Engineer: The site on bovine EEF1A lysine methyltransferase 1 mixes greasy side chains with charged groups and exposed loop backbone. A binder has to cover the former while compensating any polar groups it strips of water.

The target sequence is: SDSENEGPPQLSSYALAALQEFYAEQQHHHSDLCGDDKYNIGIIEENWQLSQFWYSPETATCLAEDAVAAAGEGGRIACVSAPSVYQKLRERHRDDVSVCIFEYDRRFAIYGEDFVYYDYKNPVDLPERIATHSFDIVVADPPYLSEECLRKMSETIKLLTRGKILLCTGAVMEDAAAKLLGVKMCKFIPEHTRTLGNEFRCFVNYNSGLDCNLSVQLPVQEGPK

The starting minibinder, 89 residues long, is: MSRAKFLALAAEIRSTFRAAIDTGKPKDVELVMAQIGYSIPRGGAKSPAFEQFEKEMRAAIKADPGDKEKQMALVDKFLAQMLEQYLAQ

Predicted complex (target, then binder):
Amino acid sequence: SDSENEGPPQLSSYALAALQEFYAEQQHHHSDLCGDDKYNIGIIEENWQLSQFWYSPETATCLAEDAVAAAGEGGRIACVSAPSVYQKLRERHRDDVSVCIFEYDRRFAIYGEDFVYYDYKNPVDLPERIATHSFDIVVADPPYLSEECLRKMSETIKLLTRGKILLCTGAVMEDAAAKLLGVKMCKFIPEHTRTLGNEFRCFVNYNSGLDCNLSVQLPVQEGPK
Amino acid sequence: MSRAKFLALAAEIRSTFRAAIDTGKPKDVELVMAQIGYSIPRGGAKSPAFEQFEKEMRAAIKADPGDKEKQMALVDKFLAQMLEQYLAQ
Repeated sequence: SDSENEGPPQLSSYALAALQEFYAEQQHHHSDLCGDDKYNIGIIEENWQLSQFWYSPETATCLAEDAVAAAGEGGRIACVSAPSVYQKLRERHRDDVSVCIFEYDRRFAIYGEDFVYYDYKNPVDLPERIATHSFDIVVADPPYLSEECLRKMSETIKLLTRGKILLCTGAVMEDAAAKLLGVKMCKFIPEHTRTLGNEFRCFVNYNSGLDCNLSVQLPVQEGPK
Repeated sequence: MSRAKFLALAAEIRSTFRAAIDTGKPKDVELVMAQIGYSIPRGGAKSPAFEQFEKEMRAAIKADPGDKEKQMALVDKFLAQMLEQYLAQ
């Protein structure tokens, strides 16, 4: 009865955090021994680069450009646990849109007023300066691939957006994402740095250029109405 | 990471895969594998053990999704490799 409503078997957030620790220790120990590795400089910049492990530079650019098109000139974009998209927005679209980055790691406070400390476990705990429903689009990339994490982040997403959502998560989350946020899988398939790109998907609830599967590249002229 | 934390992690991985395999639904096994894959940072290094496990598990499911013993054997092989990696540190 009640136990049957738990959903499919999956690792807990505590186990996922421990897994991240296990694998990070292997990478961190090796990086500390190499003087040439860029991991020695500004651990925050390397965390930016680790977010690109999910996206190639081309993918991060496509996501950022689609978010700008969806927000419109002068629009507001929230990047929730999506630092690689935030970085591309600041790099390529600084004057086009206003962007906030919502992150757990307080080292992202180097971005000043753009930064909002955010813990998905407290999904509605946001500072007063962040008005509800004040972002034209929310771009979200949940840190853990679990229905629990997605459910909590969905509360944040719904609180922040005026309506448009670009969710980037594993393909296995399709049913949960549709149920929680009403988003549908795009035909655009994001590329990761070297592997596993076909496991990761984009989901939207708006007319998006990411949903074009042919050679047609005119989604921005159809989006703004 | 402490030995007790590692052993607790390994035990949860094993019990979660057993539960997923017992549902008989390949997508439940895929979910657990995806969770692990998302936990591996990719700042220039790969996890060959996980990549091999993922490939072998998908092949086993495609060949016979009801062969729960083969699927659990692959899980145990992966966990043994994780233990070897842990002890090598």

How do they meet?

Analyst: All the structures and binding effects here are computed, not measured, and may be mistaken. The binder's first helix lies along the target from Pro9 to Phe22. Its second helix touches that stretch too, and reaches target Leu145, Val172 and Phe200. Every mutation is in the binder, and each variant is compared with the parent sequence, meaning the best design so far.

Engineer: What does Ala34Phe+Ser39Thr do?

Analyst: It is predicted to impair binding. In the second helix, Phe34 leaves target Val172 for Cys212 and Pro224, while Thr39 keeps target Leu19 and adds Leu16, Gln20 and Lys225. The binder shifts, and its Gln35 loses a hydrogen bond to the backbone of target Leu145. The added bulk may unseat the helix.

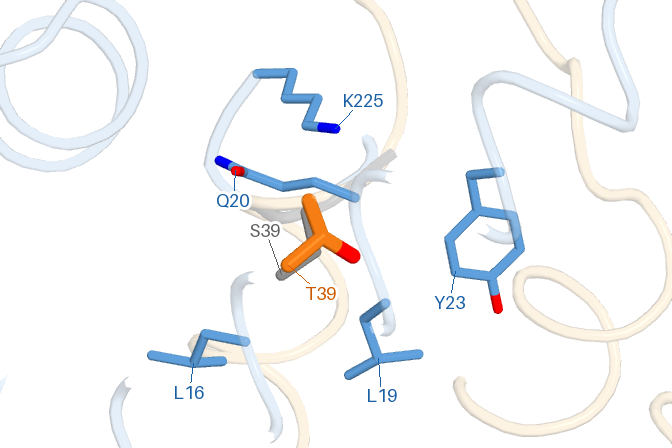
Ser39Thr near target Leu16, Leu19 and Gln20, with the old binder overlaid on the new pose, the old side chain gray, the new one orange and target residues blue. Only one of the repeated predictions is pictured each time, with dashes for its possible hydrogen bonds; the discussion ignores those that don't recur across predictions.

Engineer: And Met1Arg+Met82Tyr?

Analyst: Predicted affinity falls. Binder Met1 lies against target Ala18, Glu21 and Phe22, whereas arginine finds no lasting partner. Tyr82, in the fourth helix, still meets target Phe22, and the pose moves. Uncovering that partly nonpolar patch is a plausible cost, though either mutation could be responsible.

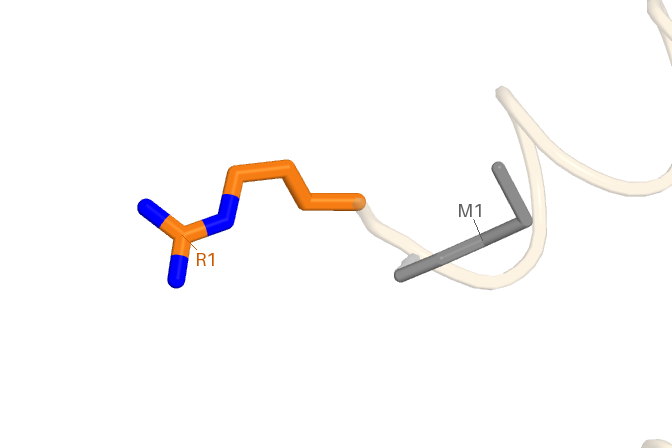
Met1Arg, with the old binder overlaid on the new pose and no target residue near enough to draw.

Engineer: How about Tyr38Phe+Gly43Ala, in the second helix?

Analyst: It scores about level with the parent sequence and is not kept. Phe38 retains target Leu145 and Phe200 and adds Leu196 and Asn198. Ala43 reaches target Arg194, where glycine has no steady partner. More contacts do not automatically bring a predicted gain.

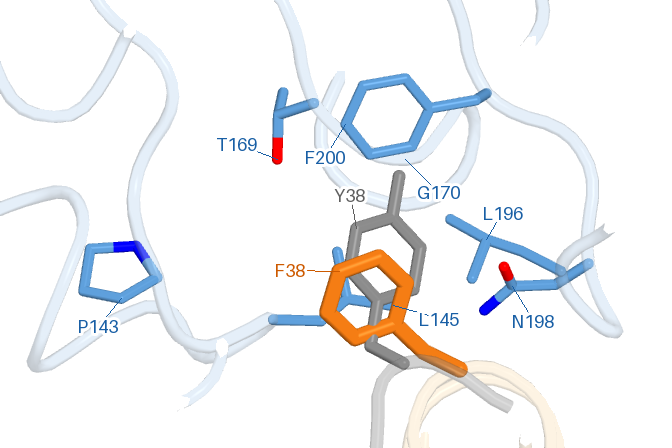
Tyr38Phe among target Leu145, Leu196, Asn198 and Phe200.

Engineer: What happens with Glu12Leu+Met82Trp?

Analyst: There is a slight predicted loss. Glu12, in the binder's first helix, hydrogen-bonds to the side chain and backbone of target Ser12. Leucine cannot, and rests against target Tyr14 instead. Trp82 covers target Leu19 as well as Phe22, perhaps offsetting part of the cost.

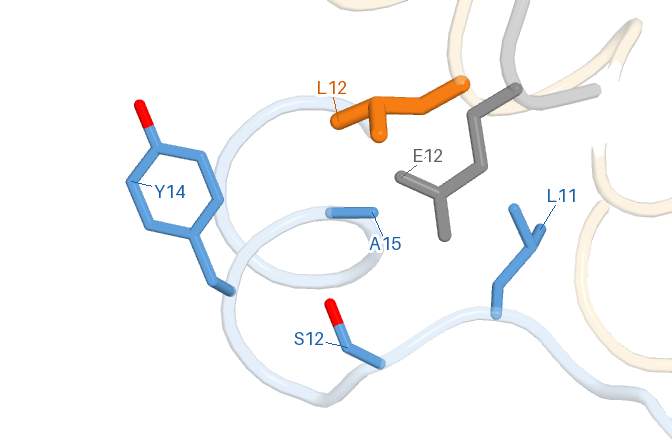
Glu12Leu beside target Ser12, Tyr14 and Ala15.

Engineer: And Thr16Ser+Lys46Gln?

Analyst: The calculation disfavors it. Binder Thr16 fits against target Pro9, Gln10 and Leu11, but serine, lacking the methyl group, keeps only Leu11. Loop position 46 has no stable contact with either side chain, so the missing methyl is the likelier cause.

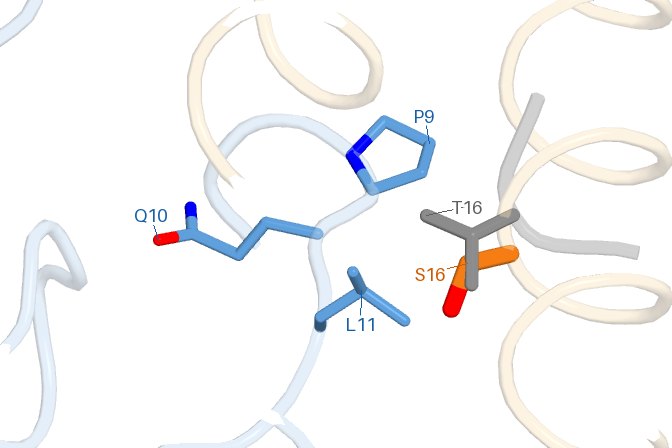
Thr16Ser beside target Pro9, Gln10 and Leu11.

Engineer: What about Tyr38Ser+Gln85Ile?

Analyst: It scores below the parent sequence. Ser38 still touches target Leu145 but loses Phe200, and binder Gln35 again loses its bond to the Leu145 backbone. Ile85, in the fourth helix, sits more closely against target Phe22 and Gln26, which apparently cannot make up for removing the ring.

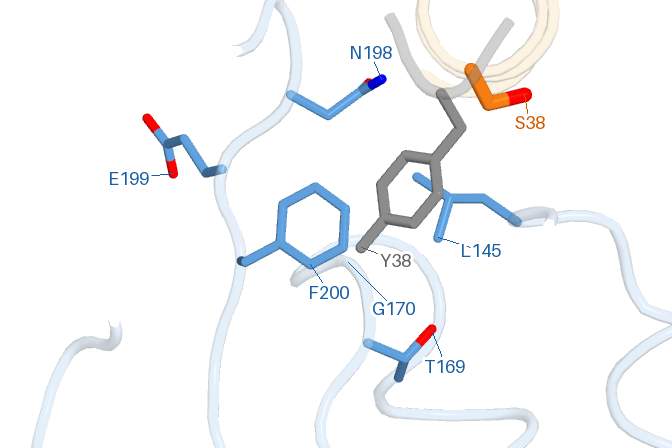
Tyr38Ser with target Leu145, Asn198 and Phe200.

Engineer: How does Pro41Met+Gly43Ala fare?

Analyst: It is predicted to improve binding, and becomes the parent sequence. Pro41 touches target Tyr23, whereas the longer, flexible methionine reaches Trp54, His192 and Leu196. Ala43 now nestles against target Gln20, Tyr23 and Ala24. Replacing proline and glycine may also steady the helix. Gly43Ala brings no predicted gain alongside Tyr38Phe, which points toward Met41 or this particular pairing.

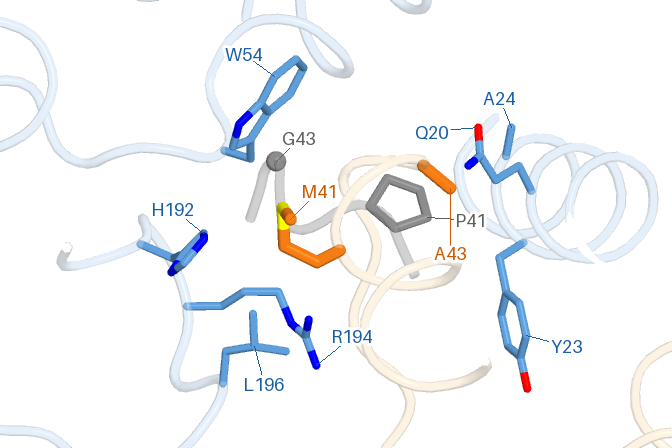
Pro41Met+Gly43Ala near target Tyr23, Trp54, His192 and Leu196, with the old binder overlaid on the new pose.

Engineer: What does Ser39Tyr+Gln89Asp do from there?

Analyst: Predicted affinity falls sharply. Binder Ser39 touches only target Leu19. Tyrosine also meets Leu16, Ala17 and Tyr144 and hydrogen-bonds to Gln20, but binder Leu31 and Ala34 both come away from target Val172. Terminal Asp89 merely grazes target Gln26. The likely explanation is that a large ring at 39 pries the helix out of place.

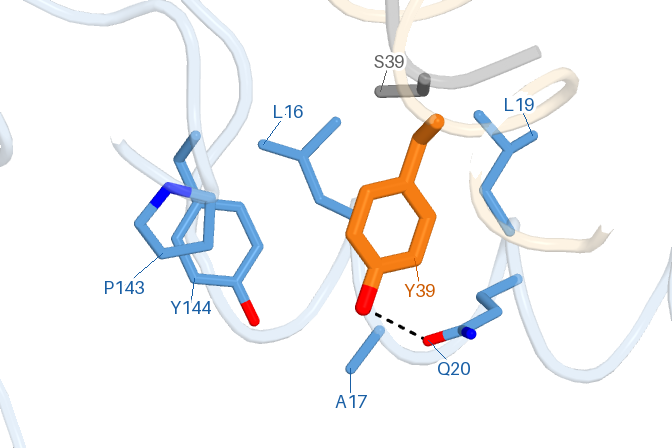
Ser39Tyr among target Leu16, Leu19, Gln20 and Tyr144.

Engineer: And Phe6Leu+Lys46Glu?

Analyst: Predicted binding is essentially unchanged, so the parent sequence stays. Leu6, in the first helix, covers target Phe22 as phenylalanine does. Position 46 now lies against target Arg194 with either side chain. Glutamate might be expected to suit that arginine, but no salt bridge appears.

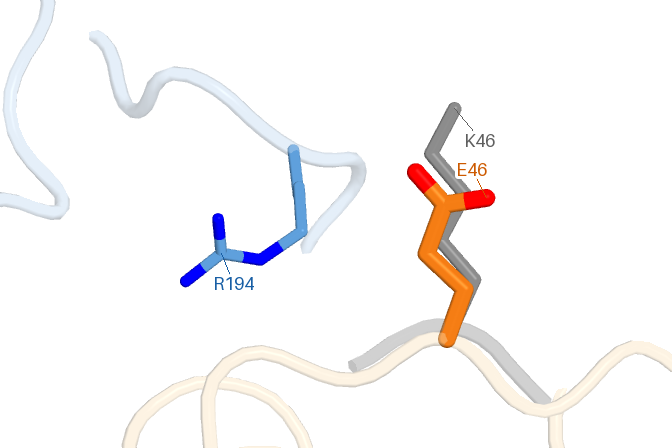
Lys46Glu beside target Arg194.

Engineer: What about Tyr38Phe+Ser39Ala?

Analyst: The calculation finds little difference, and neither mutation is kept. In the parent sequence, Tyr38 now hydrogen-bonds to target Asp141 and the backbone of Pro142. Phenylalanine gives up those bonds but adds contact with target Trp54 and Pro143, possibly an even trade. Ala39 touches target Leu19 just as serine does.

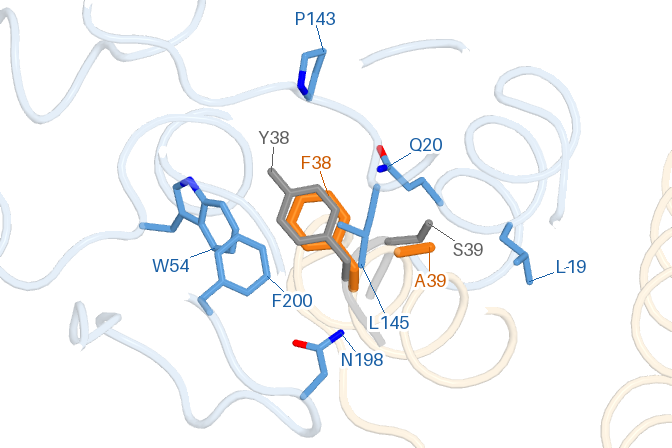
Tyr38Phe+Ser39Ala with target Leu19, Trp54, Pro143, Leu145 and Phe200.

Engineer: And Tyr38Ile+Met41Leu?

Analyst: That gives a predicted loss. Ile38 keeps target Leu145 and Phe200 but loses Tyr144 and the hydrogen bonds. Leu41 keeps target Trp54 and Leu196 but exchanges His192 for Arg194. Since phenylalanine is tolerated at 38, the ring may matter more than the hydroxyl, although branching at 41 could also contribute.

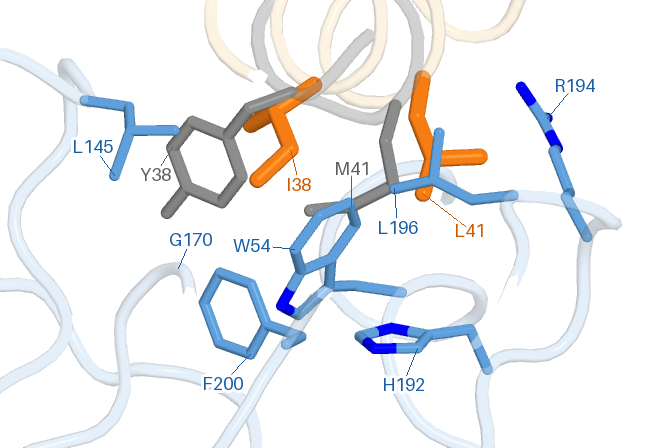
Tyr38Ile+Met41Leu with target Trp54, Leu145, His192 and Phe200.

Engineer: How does Phe6Met+Glu54Gln compare?

Analyst: It scores slightly above the parent sequence and replaces it. Met6 maintains the contact with target Phe22. In the binder's third helix, Glu54 has no steady partner, while Gln54 hydrogen-bonds to the backbone of target Gly197. An amide can donate a hydrogen bond where a carboxylate cannot, which may help. Binder Ile13 also picks up target Leu11.

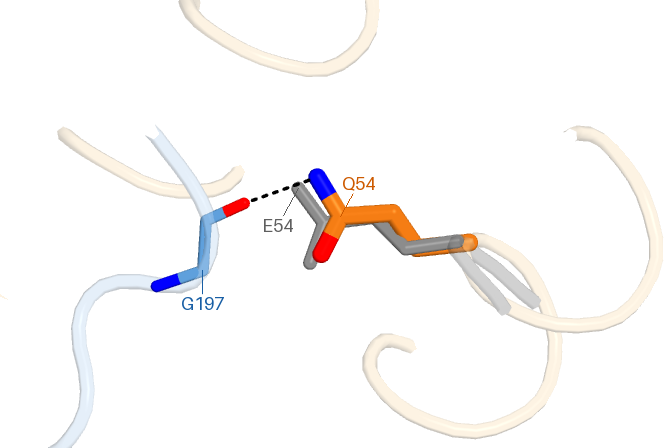
Glu54Gln beside target Gly197.

Engineer: What of Leu9Met+Ile40Phe?

Analyst: It is disfavored by the calculation. Binder Leu9 spans target Ala15, Ala18 and Leu19, and methionine loses Ala15. Phe40 meets target Tyr23, as isoleucine does, without gaining a partner. Binder Met6 and Met41 lose target Phe22 and His192 respectively, suggesting that the new shapes disturb the surrounding fit.

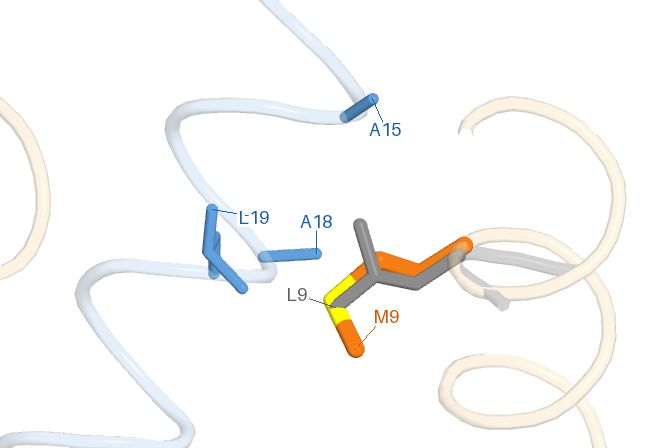
Leu9Met against target Ala15, Ala18 and Leu19.

Engineer: And Leu31Phe+Glu69Ala?

Analyst: Predicted affinity holds about steady, and the parent sequence stays. In the second helix, Phe31 keeps leucine's contacts with target Pro8, Gln10 and Val172 and adds Glu147 and Met173. Position 69 has no stable target contact either way. Binder Arg42 loses a hydrogen bond to the backbone of target Pro142, which might cancel a benefit.

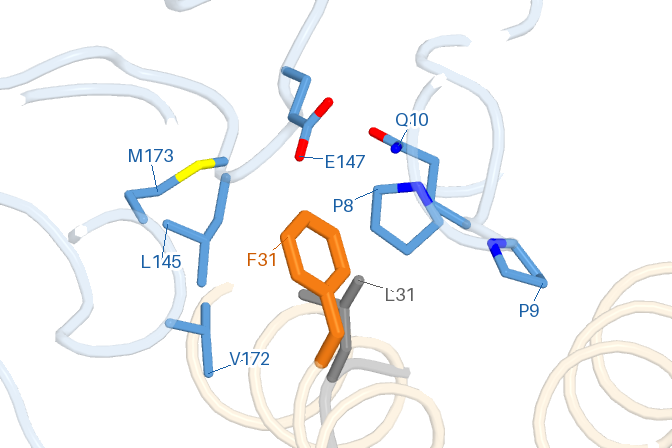
Leu31Phe among target Pro8, Gln10, Glu147, Val172 and Met173.

Engineer: What about Leu31Phe+Lys46Asn?

Analyst: Predicted affinity rises, and both mutations are carried forward. Phe31 again bridges target Pro8 and Gln10 to Val172 and Met173, a largely nonpolar surface that could suit a broad ring. Asn46 only brushes target Gln27 and Arg194, but removes a positive charge near that arginine. Neither the ring nor the loss of lysine gives a predicted gain in earlier pairings, so the combination may matter. The contacts do not settle why.

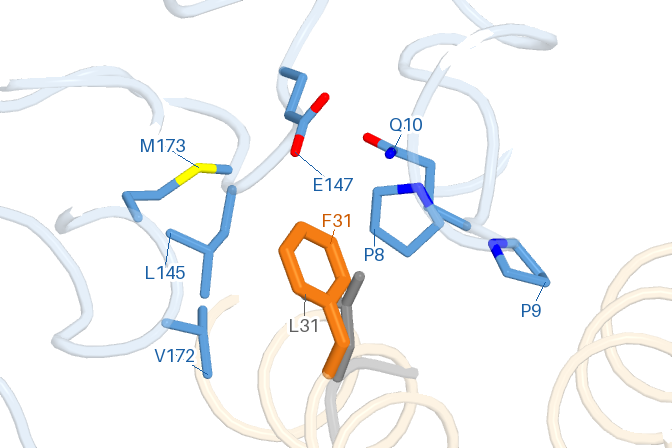
Leu31Phe with target Pro8, Gln10, Val172 and Met173.

Engineer: How about Leu9Ile+Ile36Tyr?

Analyst: It scores below the parent sequence. Ile9 keeps target Ala18 but loses Ala15 and Leu19, perhaps because branching near the backbone changes its reach. In the second helix, Tyr36 retains target Leu19 and hydrogen-bonds to Tyr23, but gives up Leu11. The new bond apparently does not repay the lost nonpolar contact, though neither mutation can be singled out.

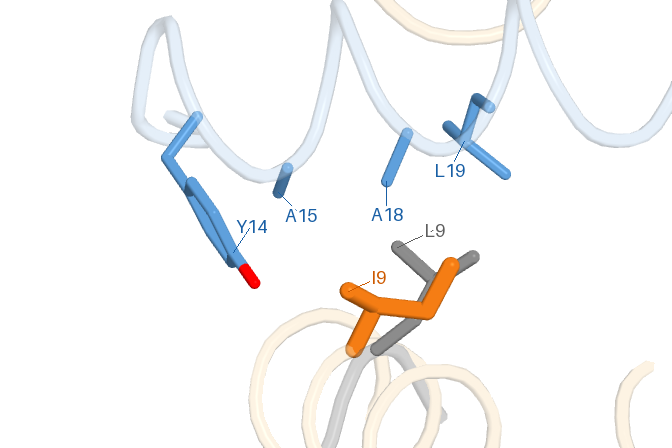
Leu9Ile beside target Tyr14, Ala15, Ala18 and Leu19.

Engineer: What does Phe31Leu+Gln54Glu do?

Analyst: This double reversion is predicted to impair binding. Leu31 loses target Met173, and binder Tyr38 and Arg42 lose hydrogen bonds to target Asp141. Position 54 bonds to target Asn198 as either glutamine or glutamate. That suggests Phe31 contributes, though its effect is not isolated.

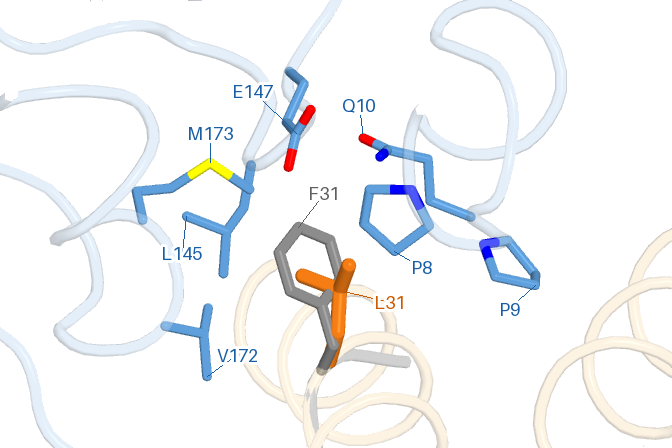
Phe31Leu with target Pro8, Gln10, Val172 and Met173.

Engineer: And Ser39Ala+Gln85Glu?

Analyst: Predicted affinity hardly moves, so the parent sequence stays. Ala39 again preserves the contact with target Leu19, suggesting that small size matters more there than the hydroxyl. Binder Gln85 only skims target Phe22 and Gln26, while Glu85 makes a backbone hydrogen bond with Gln26, to no evident benefit.

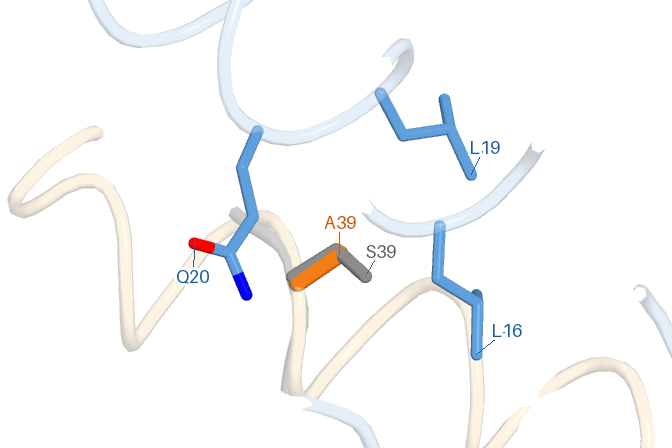
Ser39Ala beside target Leu16, Leu19 and Gln20.

Engineer: What happens with Ala19Lys+Ala34Ser?

Analyst: It scores about the same and is not kept. Lys19, in the first helix, rests on target Pro9 as alanine does, and Ser34 retains target Val172 and Asn198. Nearby contacts rearrange: binder Met41 and Arg42 lose target Trp54, while Arg42 gains Phe53. Those changes may roughly balance.

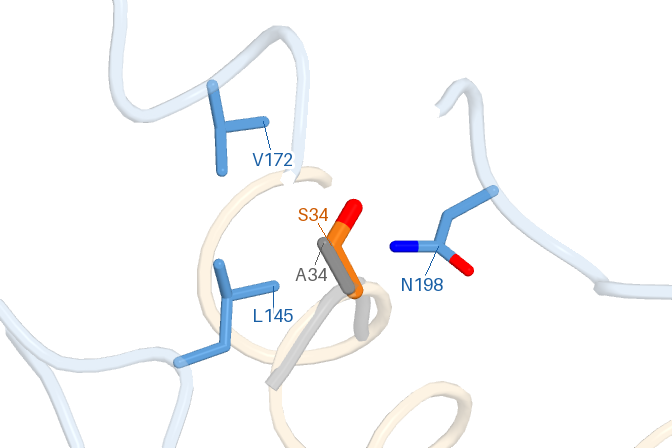
Ala34Ser with target Leu145, Val172 and Asn198.

Engineer: Which design comes out best overall?

Analyst: The one carrying Phe6Met+Leu31Phe+Pro41Met+Gly43Ala+Lys46Asn+Glu54Gln. It scores far above the starting design, and its interface is predicted with confidence.

Its sequence is: MSRAKMLALAAEIRSTFRAAIDTGKPKDVEFVMAQIGYSIMRAGANSPAFEQFQKEMRAAIKADPGDKEKQMALVDKFLAQMLEQYLAQ

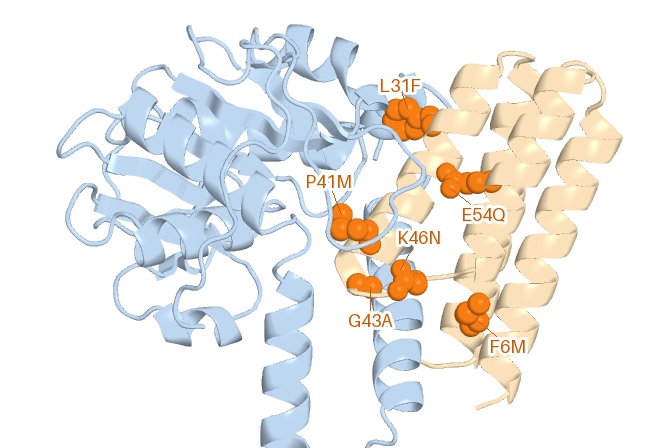
The whole final complex, with the target pale blue, the binder pale orange and side chains that differ from the start as orange spheres.

Engineer: So what does this target want from a binder?

Analyst: The predictions favor a closely fitted second helix. It places Phe31 against target Val172 and Met173, an aromatic ring at 38 against target Leu145 and Phe200, and flexible Met41 against target Trp54 and His192. Small residues at 34, 39 and 43 appear to let it sit close, while Ile36 and Ile40 cover target Leu11, Leu19 and Tyr23. Binder Gln35 hydrogen-bonds to target backbone, and binder Arg42 forms a salt bridge with target Asp141, though no variant tests either position.

Along the first helix, the calculation favors keeping Leu9 and Thr16 for their shape and Glu12 for its bonds to target Ser12, with nonpolar residues at 1, 6 and 82 around target Phe22. Neutral amides at 46 and 54 accompany predicted gains, but only as members of pairs. With the same caution about paired mutations, the predictions argue against bulky rings at 34 or 39, removing the ring at 38, and reshaping the aliphatic side chains at 9, 36 and 40.